The starting design was a nanobody (VHH) that sat against the helices and adjoining loops of a BolA-like protein from Agaricomycotina, using all three CDRs and part of its framework.

Target sequence: MLTLRRGLAASRALRRFSTKPNLTPPANLSEGERLIYEKLTDKFLPTELAVQDISGGCGDFYAIKIASEAFKGLSTLNQHRLVTRVLKQEIEGIHGLQVKTIPPSSES

Starting nanobody: QLQLVESGGGLVQAGGSMRLSCAASGSISNYLMGWHRQAPGKQRELVAAIEDGGPLYDDSVKGRFTISRDNTKNTVYLQMNSLKVEDTAVYYCARVGLPPGSAGYWGQGTQVTVSS

Folding the sequences together gives this model.
């Protein structure tokens, strides 16, 4: 029983001031989750950010969901590349990264 | 507040080269900095970004454009080679992650026109 499913239902409407890109990390992040969370907050100023170790606490595989103005006008591939470029040092020793990027709403 | 001033734009023939500069009023070493462009009738798009992990380029400019920065001069550069007519746009320097028009973190833009 290596993995405890965190089961975080995402309905954290407590970020009501999302027009201010100044997120506070959740209190129970692991050290690896916190380092990634803080780096992404600083560089992307996201309006929504979630970071989760999905390797059962081993720090080897992270899932990231990130909403940011930085993604506007980029293809999905380039949005993901921007995230991995920013995190180059933090992910150098891990096995994987699952990224979901959310650009701002725009109607083309 | 950080002021950003772009320069170096103008008229150039297709196949030519041009270097844009973005002078910042303060330190940019901790920011994710980028060049955006907006062609007539199109949405603004990020074409290049730079931070300590290195540059990233949009596929349409990869191999032709080079972003760099000089932290001692608080300046970001965009070297544009092998220019094409579709590169015609207003080019903006900005801190990536902030909405367009955010006071103090977006420049006013410099026009690049590539003629055939």

All structures and effects on binding came from a prediction model's assessment of the interface, and none was measured. Residues are numbered sequentially along each chain, not by an antibody scheme.

In CDR1, Leu32 lay against the target's Phe44, Leu82 and Val86. CDR2 followed the target helix from Arg81 to Val86, while CDR3 covered the target's Leu45, Glu69 and Ala70. From the framework, Leu46 met target Leu74, and Asp59 formed a salt bridge with target Arg81.

## Round 1: Gly54 to Val and Pro99 to Gly

Gly54 in CDR2, which grazed target Arg85, became Val, and Pro99 in CDR3, which rested on target Glu69, became Gly. The variant ranked worse than the start. The model could not place it reliably, and neither change could be blamed separately.

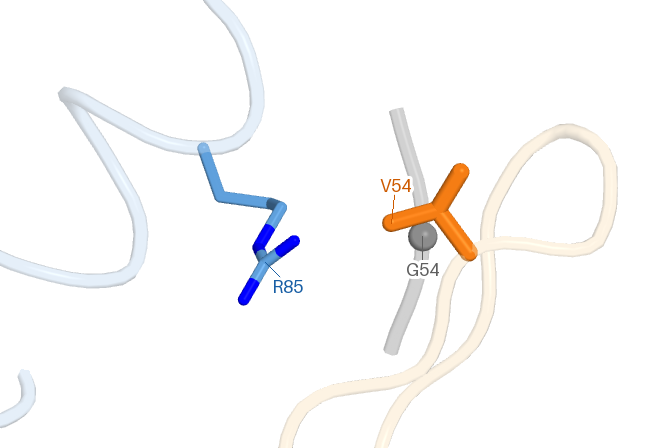
Gly54 to Val, with the old residue in gray, the new one in orange and target Arg85 in blue. The close-ups each come from a single predicted structure, whose polar contacts are dashed; the description keeps to bonds found in a majority of the models.

## Round 2: Arg95 to Trp

Arg95 in CDR3 lay against target Leu45 and was changed to Trp. This underperformed the start in silico. No dependable pose emerged, though a rigid indole may fit poorly where a flexible chain had served.

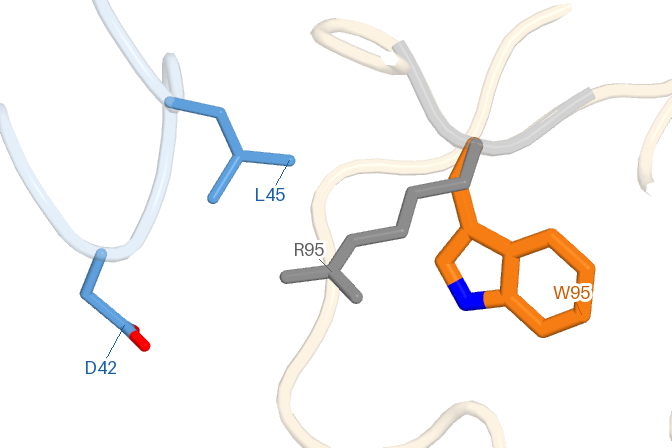
Arg95 to Trp, laid onto the earlier pose, with target Asp42 and Leu45.

## Round 3: Glu51 to Gln

Glu51 in CDR2, in contact with target Val86, became Gln, similar in size but uncharged. By the model, the variant was less likely to bind than the start. Its placement was uncertain, but the result suggested that the negative charge was useful.

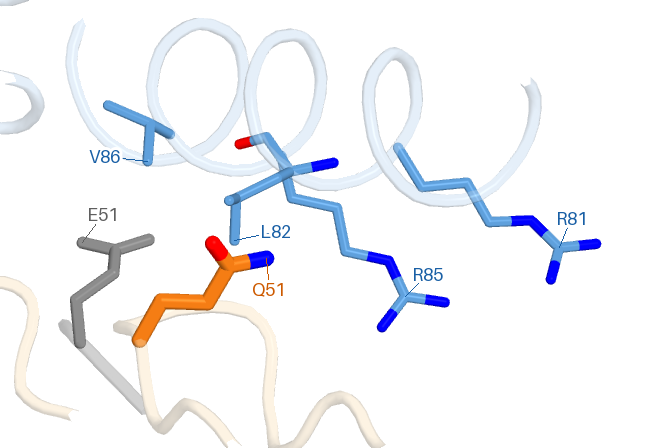
Glu51 to Gln, with target Arg81, Leu82, Arg85 and Val86.

## Round 4: Glu51 to Asp

The same Glu51 beside target Val86 was shortened to Asp, keeping its charge. The design ranked worse, and the start remained the best design so far. There was no trustworthy pose to interpret, but charge alone was apparently insufficient in this setting.

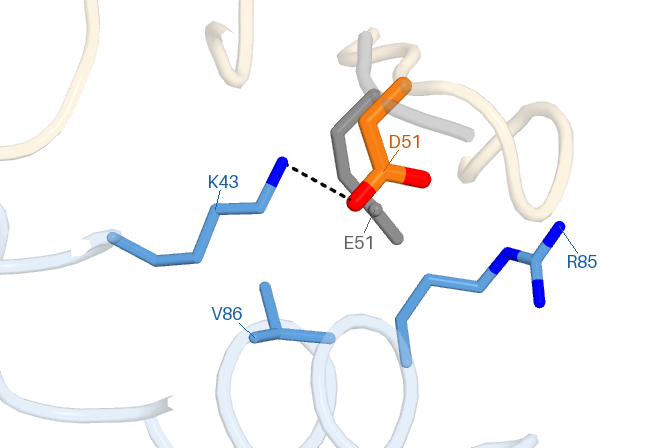
Glu51 to Asp, with target Lys43, Arg85 and Val86.

## Round 5: Pro100 to Asn

Pro100 in CDR3, which had no lasting contact with the target, was changed to Asn. The ranking hardly moved, and the change was not kept. The pose shifted so that Asn100 and binder Gln43 met target Lys72, while binder Leu2 and Tyr31 reached target Phe17. These gains may have been offset as binder Leu98 left target Leu45 and Pro99 left target Glu69.

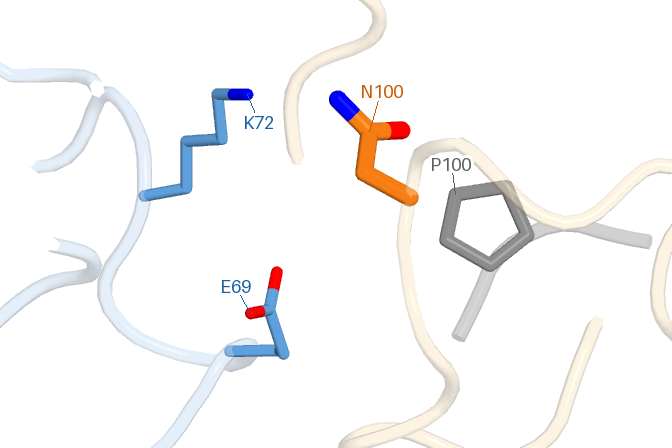
Pro100 to Asn, with the old binder laid onto the new pose beside target Glu69 and Lys72.

## Round 6: Leu56 to Phe

Leu56 in CDR2, which leaned on target Arg81 and Leu82, was changed to Phe. The modelled interface improved greatly, making this the best design so far. Phe56 kept both partners and also reached target Leu74 and Asn78, and binder Asp58 gained a hydrogen bond to Asn78. The broad ring probably filled the space between helix and loop more completely than Leu had.

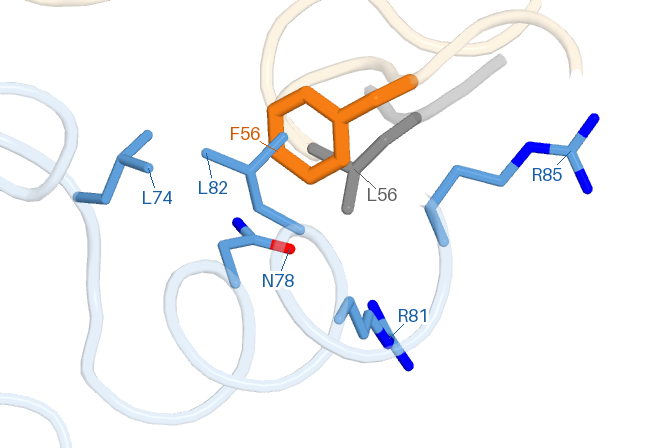
Leu56 to Phe, with target Leu74, Asn78, Arg81, Leu82 and Arg85.

## Round 7: Asn30 to Gln

In the Phe56 design, Asn30 of CDR1, joined to target Lys43 by a backbone hydrogen bond, was lengthened to Gln. Predicted affinity was essentially unchanged, so Asn stayed. Gln30 made the same bond, which plausibly depended little on side-chain length. Contacts from binder Gly53 to target Arg85 and binder Leu98 to target Thr19 disappeared without evident cost.

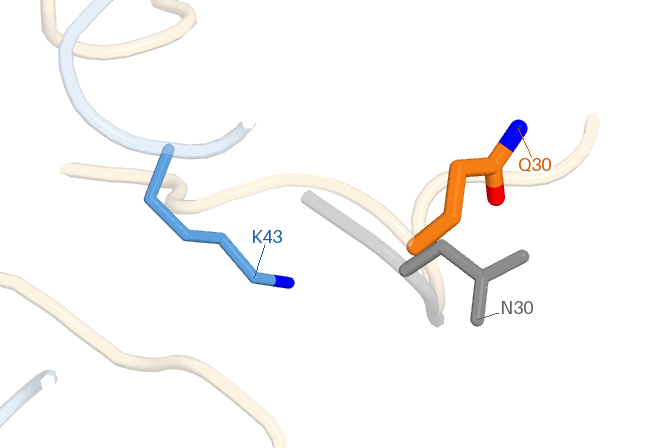
Asn30 to Gln, with target Lys43.

## Round 8: Leu32 to Pro

Leu32 in CDR1, now nestled against target Lys43, Phe44 and Val86, was replaced by Pro. The variant ranked far worse than the Phe56 design and could not be positioned with confidence. Pro lacks both the reach of Leu and a backbone NH, so it may have removed hydrophobic packing and distorted the chain.

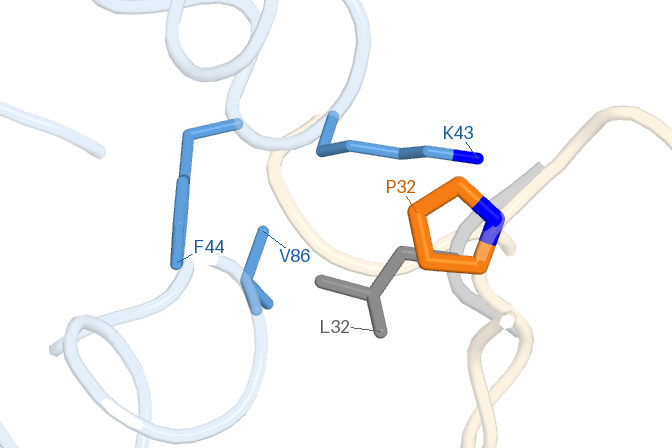
Leu32 to Pro, laid onto the earlier pose, with target Lys43, Phe44 and Val86.

## Round 9: Gly53 to Tyr

Gly53 in CDR2, which made a backbone hydrogen bond to target Arg85, became Tyr. The modelled interface deteriorated sharply. Tyr53 lay against target Lys88 and Gln89 and hydrogen-bonded to the latter, but the bond to Arg85 was gone. Gly probably allowed a close approach to the helix that these new contacts could not make up for.

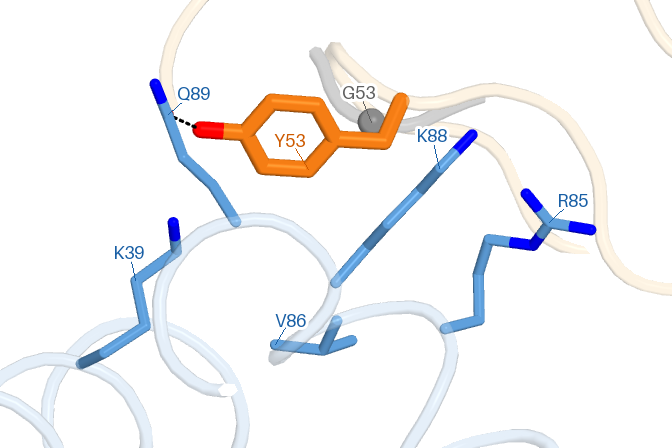
Gly53 to Tyr, with target Lys39, Arg85, Val86, Lys88 and Gln89.

## Round 10: Gly54 to Ile

The binder's Gly54, only brushing target Arg85, was changed to Ile. It performed about as well in silico as the Phe56 design, which was retained. Ile54 rested on target Arg85 and Lys88, and binder Glu51 traded target Val86 for a salt bridge with Lys43. Meanwhile, binder Gly53 lost its bond to Arg85 and binder Arg44 neared the similarly charged target Lys72, so gains and losses may have cancelled.

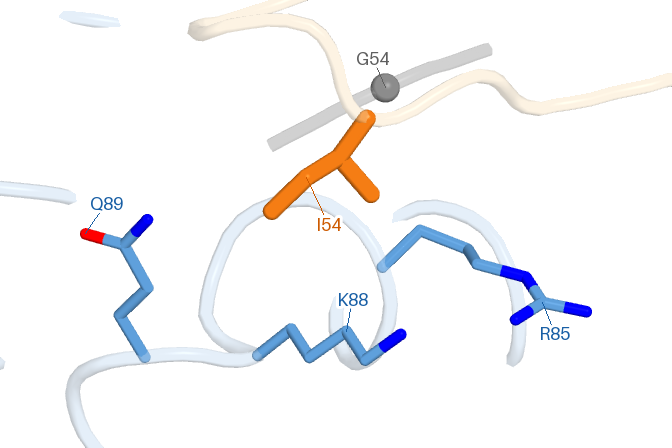
Gly54 to Ile, with target Arg85, Lys88 and Gln89.

## Round 11: Phe56 to Ile

The binder's Phe56, spanning target Leu74, Asn78, Arg81 and Leu82, became Ile. This change was expected to reduce affinity greatly. Like the original Leu, Ile56 reached only Arg81 and Leu82, and binder Leu32, Gly53 and Leu98 lost their respective contacts with target Lys43, Arg85 and Thr19. With both aliphatic residues inferior to Phe, the site seemed to need the ring's size and shape as well as hydrophobicity.

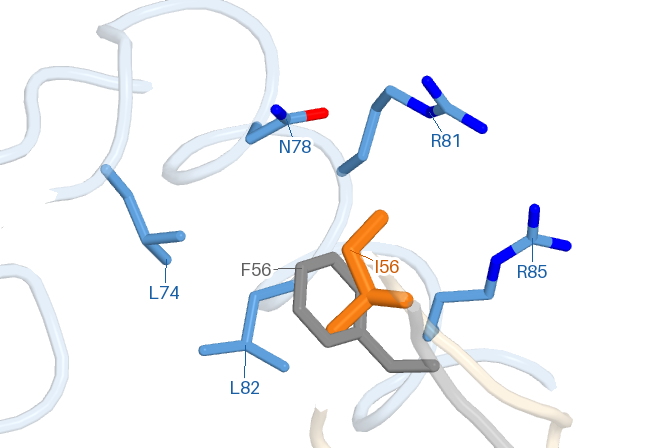
Phe56 to Ile, with target Leu74, Asn78, Arg81, Leu82 and Arg85.

## Round 12: Gly97 to Met

Gly97 in CDR3, lightly touching target Phe44, Leu45, Ser68, Glu69 and Ala70, was changed to Met. The model judged the variant far less likely to bind than the best design so far. No reliable pose was found, but such a closely surrounded position probably had no room for a long side chain.

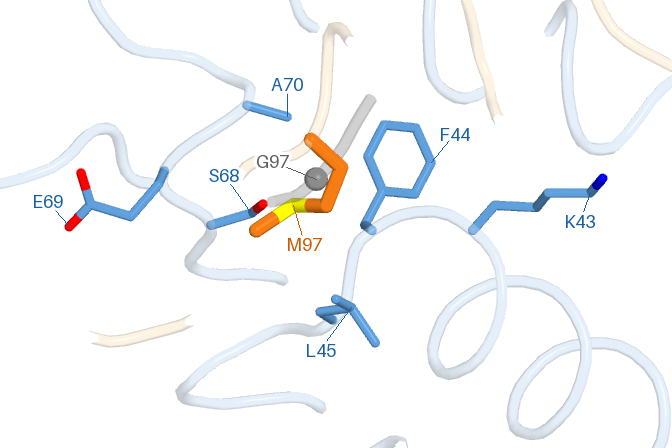
Gly97 to Met, with target Lys43, Phe44, Leu45, Ser68, Glu69 and Ala70.

## Round 13: Glu51 to Asp

The binder's Glu51, still against target Val86, was again changed to Asp, this time with Phe56 present. The variant outperformed the best design so far in silico and replaced it. Asp51 formed salt bridges with target Lys43 and Arg85, binder Asp52 also paired with Lys43, and binder Glu45 met target Gly73. The backbone hydrogen bonds of binder Asn30 and Pro55 were lost, as was the contact of Leu32 with target Phe44.

The shorter acid apparently sat well between the target's basic residues. Since the same change had ranked worse in round 4, its benefit probably depended on the anchoring that Phe56 supplied.

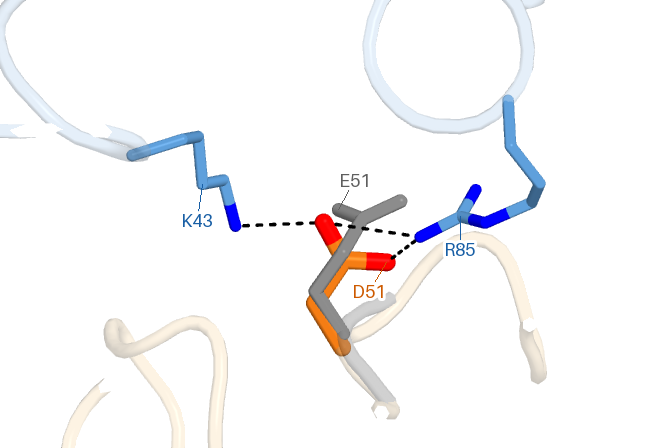
Glu51 to Asp, with the old binder laid onto the new pose beside target Lys43 and Arg85.

## Round 14: Leu98 to Val and Ala103 to Gly

In CDR3 of the Asp51 design, Leu98, which lay on target Thr19 and Leu45, became Val, and Ala103, which skimmed Thr19, became Gly. The pair ranked better and was carried forward. Val98 only grazed target Leu45 and Glu69, Gly103 made no stable contact, and binder Pro100 settled onto Glu69. Smaller residues may have let the loop seat differently, but the contacts did not clearly explain the gain, and neither change was tested alone.

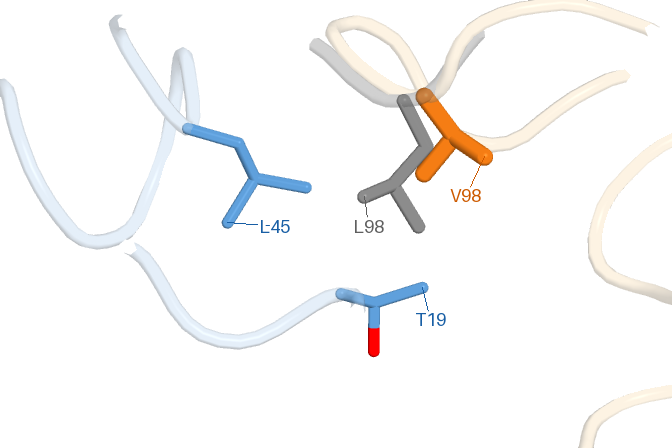
Leu98 to Val, with target Thr19 and Leu45.

## Round 15: Pro55 to Asp

Pro55 in CDR2, by now in only slight contact with target Arg85, was changed to Asp. The variant ranked about level with the best design so far, and Pro was kept. Asp55 remained at the edge of Arg85 without forming a salt bridge, which may explain why the extra charge added nothing. Elsewhere, binder Arg44 drew near the like charge of target Lys72.

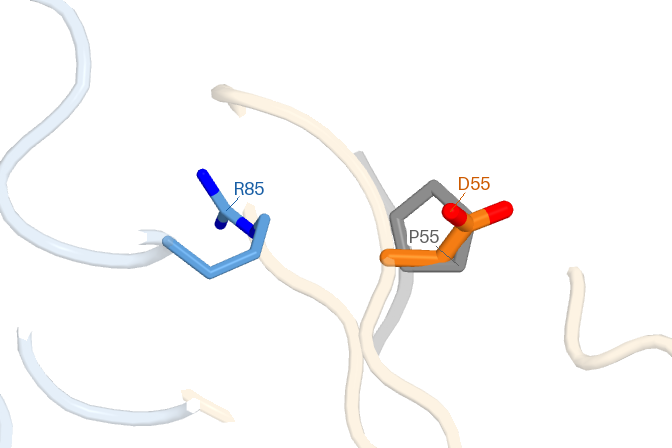
Pro55 to Asp, with target Arg85.

## Round 16: Gly54 to Tyr

The binder's Gly54, whose backbone now hydrogen-bonded to target Arg85, became Tyr. The modelled interface deteriorated, and the change was dropped. Tyr54 lay along target Arg85, Lys88 and Gln89, with a hydrogen bond to Gln89, and binder Asn30 and Leu32 regained earlier contacts. However, binder Asp51 exchanged its bridge to Arg85 for one to target Lys39, Asp52 parted from target Lys43, and Glu45 left target Gly73. Since Ile had been tolerated here earlier, the cost probably came from the large ring rearranging the salt bridges, more than from the loss of Gly itself.

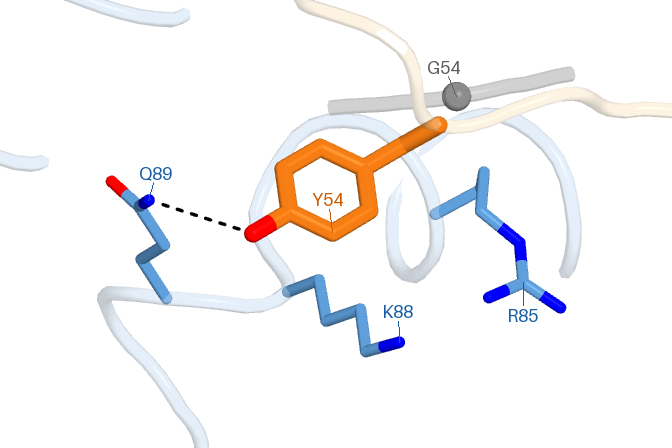
Gly54 to Tyr, with target Arg85, Lys88 and Gln89.

## The final design

The best design overall came from round 14 and combined Glu51 to Asp, Leu56 to Phe, Leu98 to Val and Ala103 to Gly. It ranked far better than the start, with a confidently predicted interface.

Final nanobody: QLQLVESGGGLVQAGGSMRLSCAASGSISNYLMGWHRQAPGKQRELVAAIDDGGPFYDDSVKGRFTISRDNTKNTVYLQMNSLKVEDTAVYYCARVGVPPGSGGYWGQGTQVTVSS

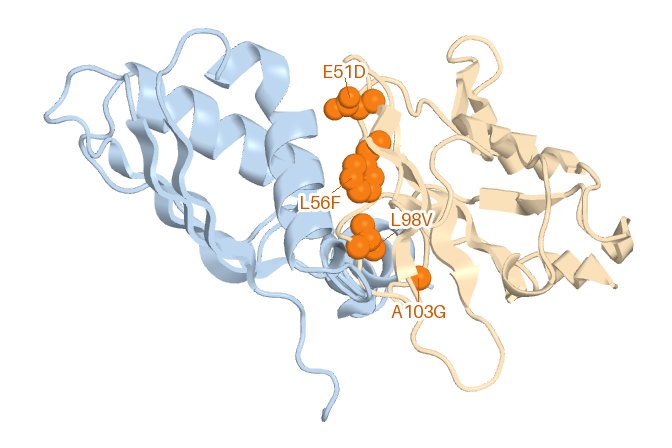
The final complex, with the target in pale blue, the binder in pale orange and side chains that differ from the start as orange spheres.

Against this target, the predictions favor an aromatic ring at binder position 56, seated on target Arg81 and Leu82, and hydrophobic packing from Leu32 onto target Lys43 and Val86. They also favor acids facing the target's basic residues: Asp51, with Phe56 in place, between Lys43 and Arg85, Asp52 at Lys43, and Asp59 at Arg81. Binder Asp58 adds a hydrogen bond to target Asn78.

Where the binder's loops run close to the target, the model prefers small residues, especially Gly53 and Gly97, along with the pairing of Val98 and Gly103. It disfavors bulk at 53 or 97, Pro at 32, Gln at 51, Tyr at 54, Leu or Ile at 56, and Trp in place of Arg95.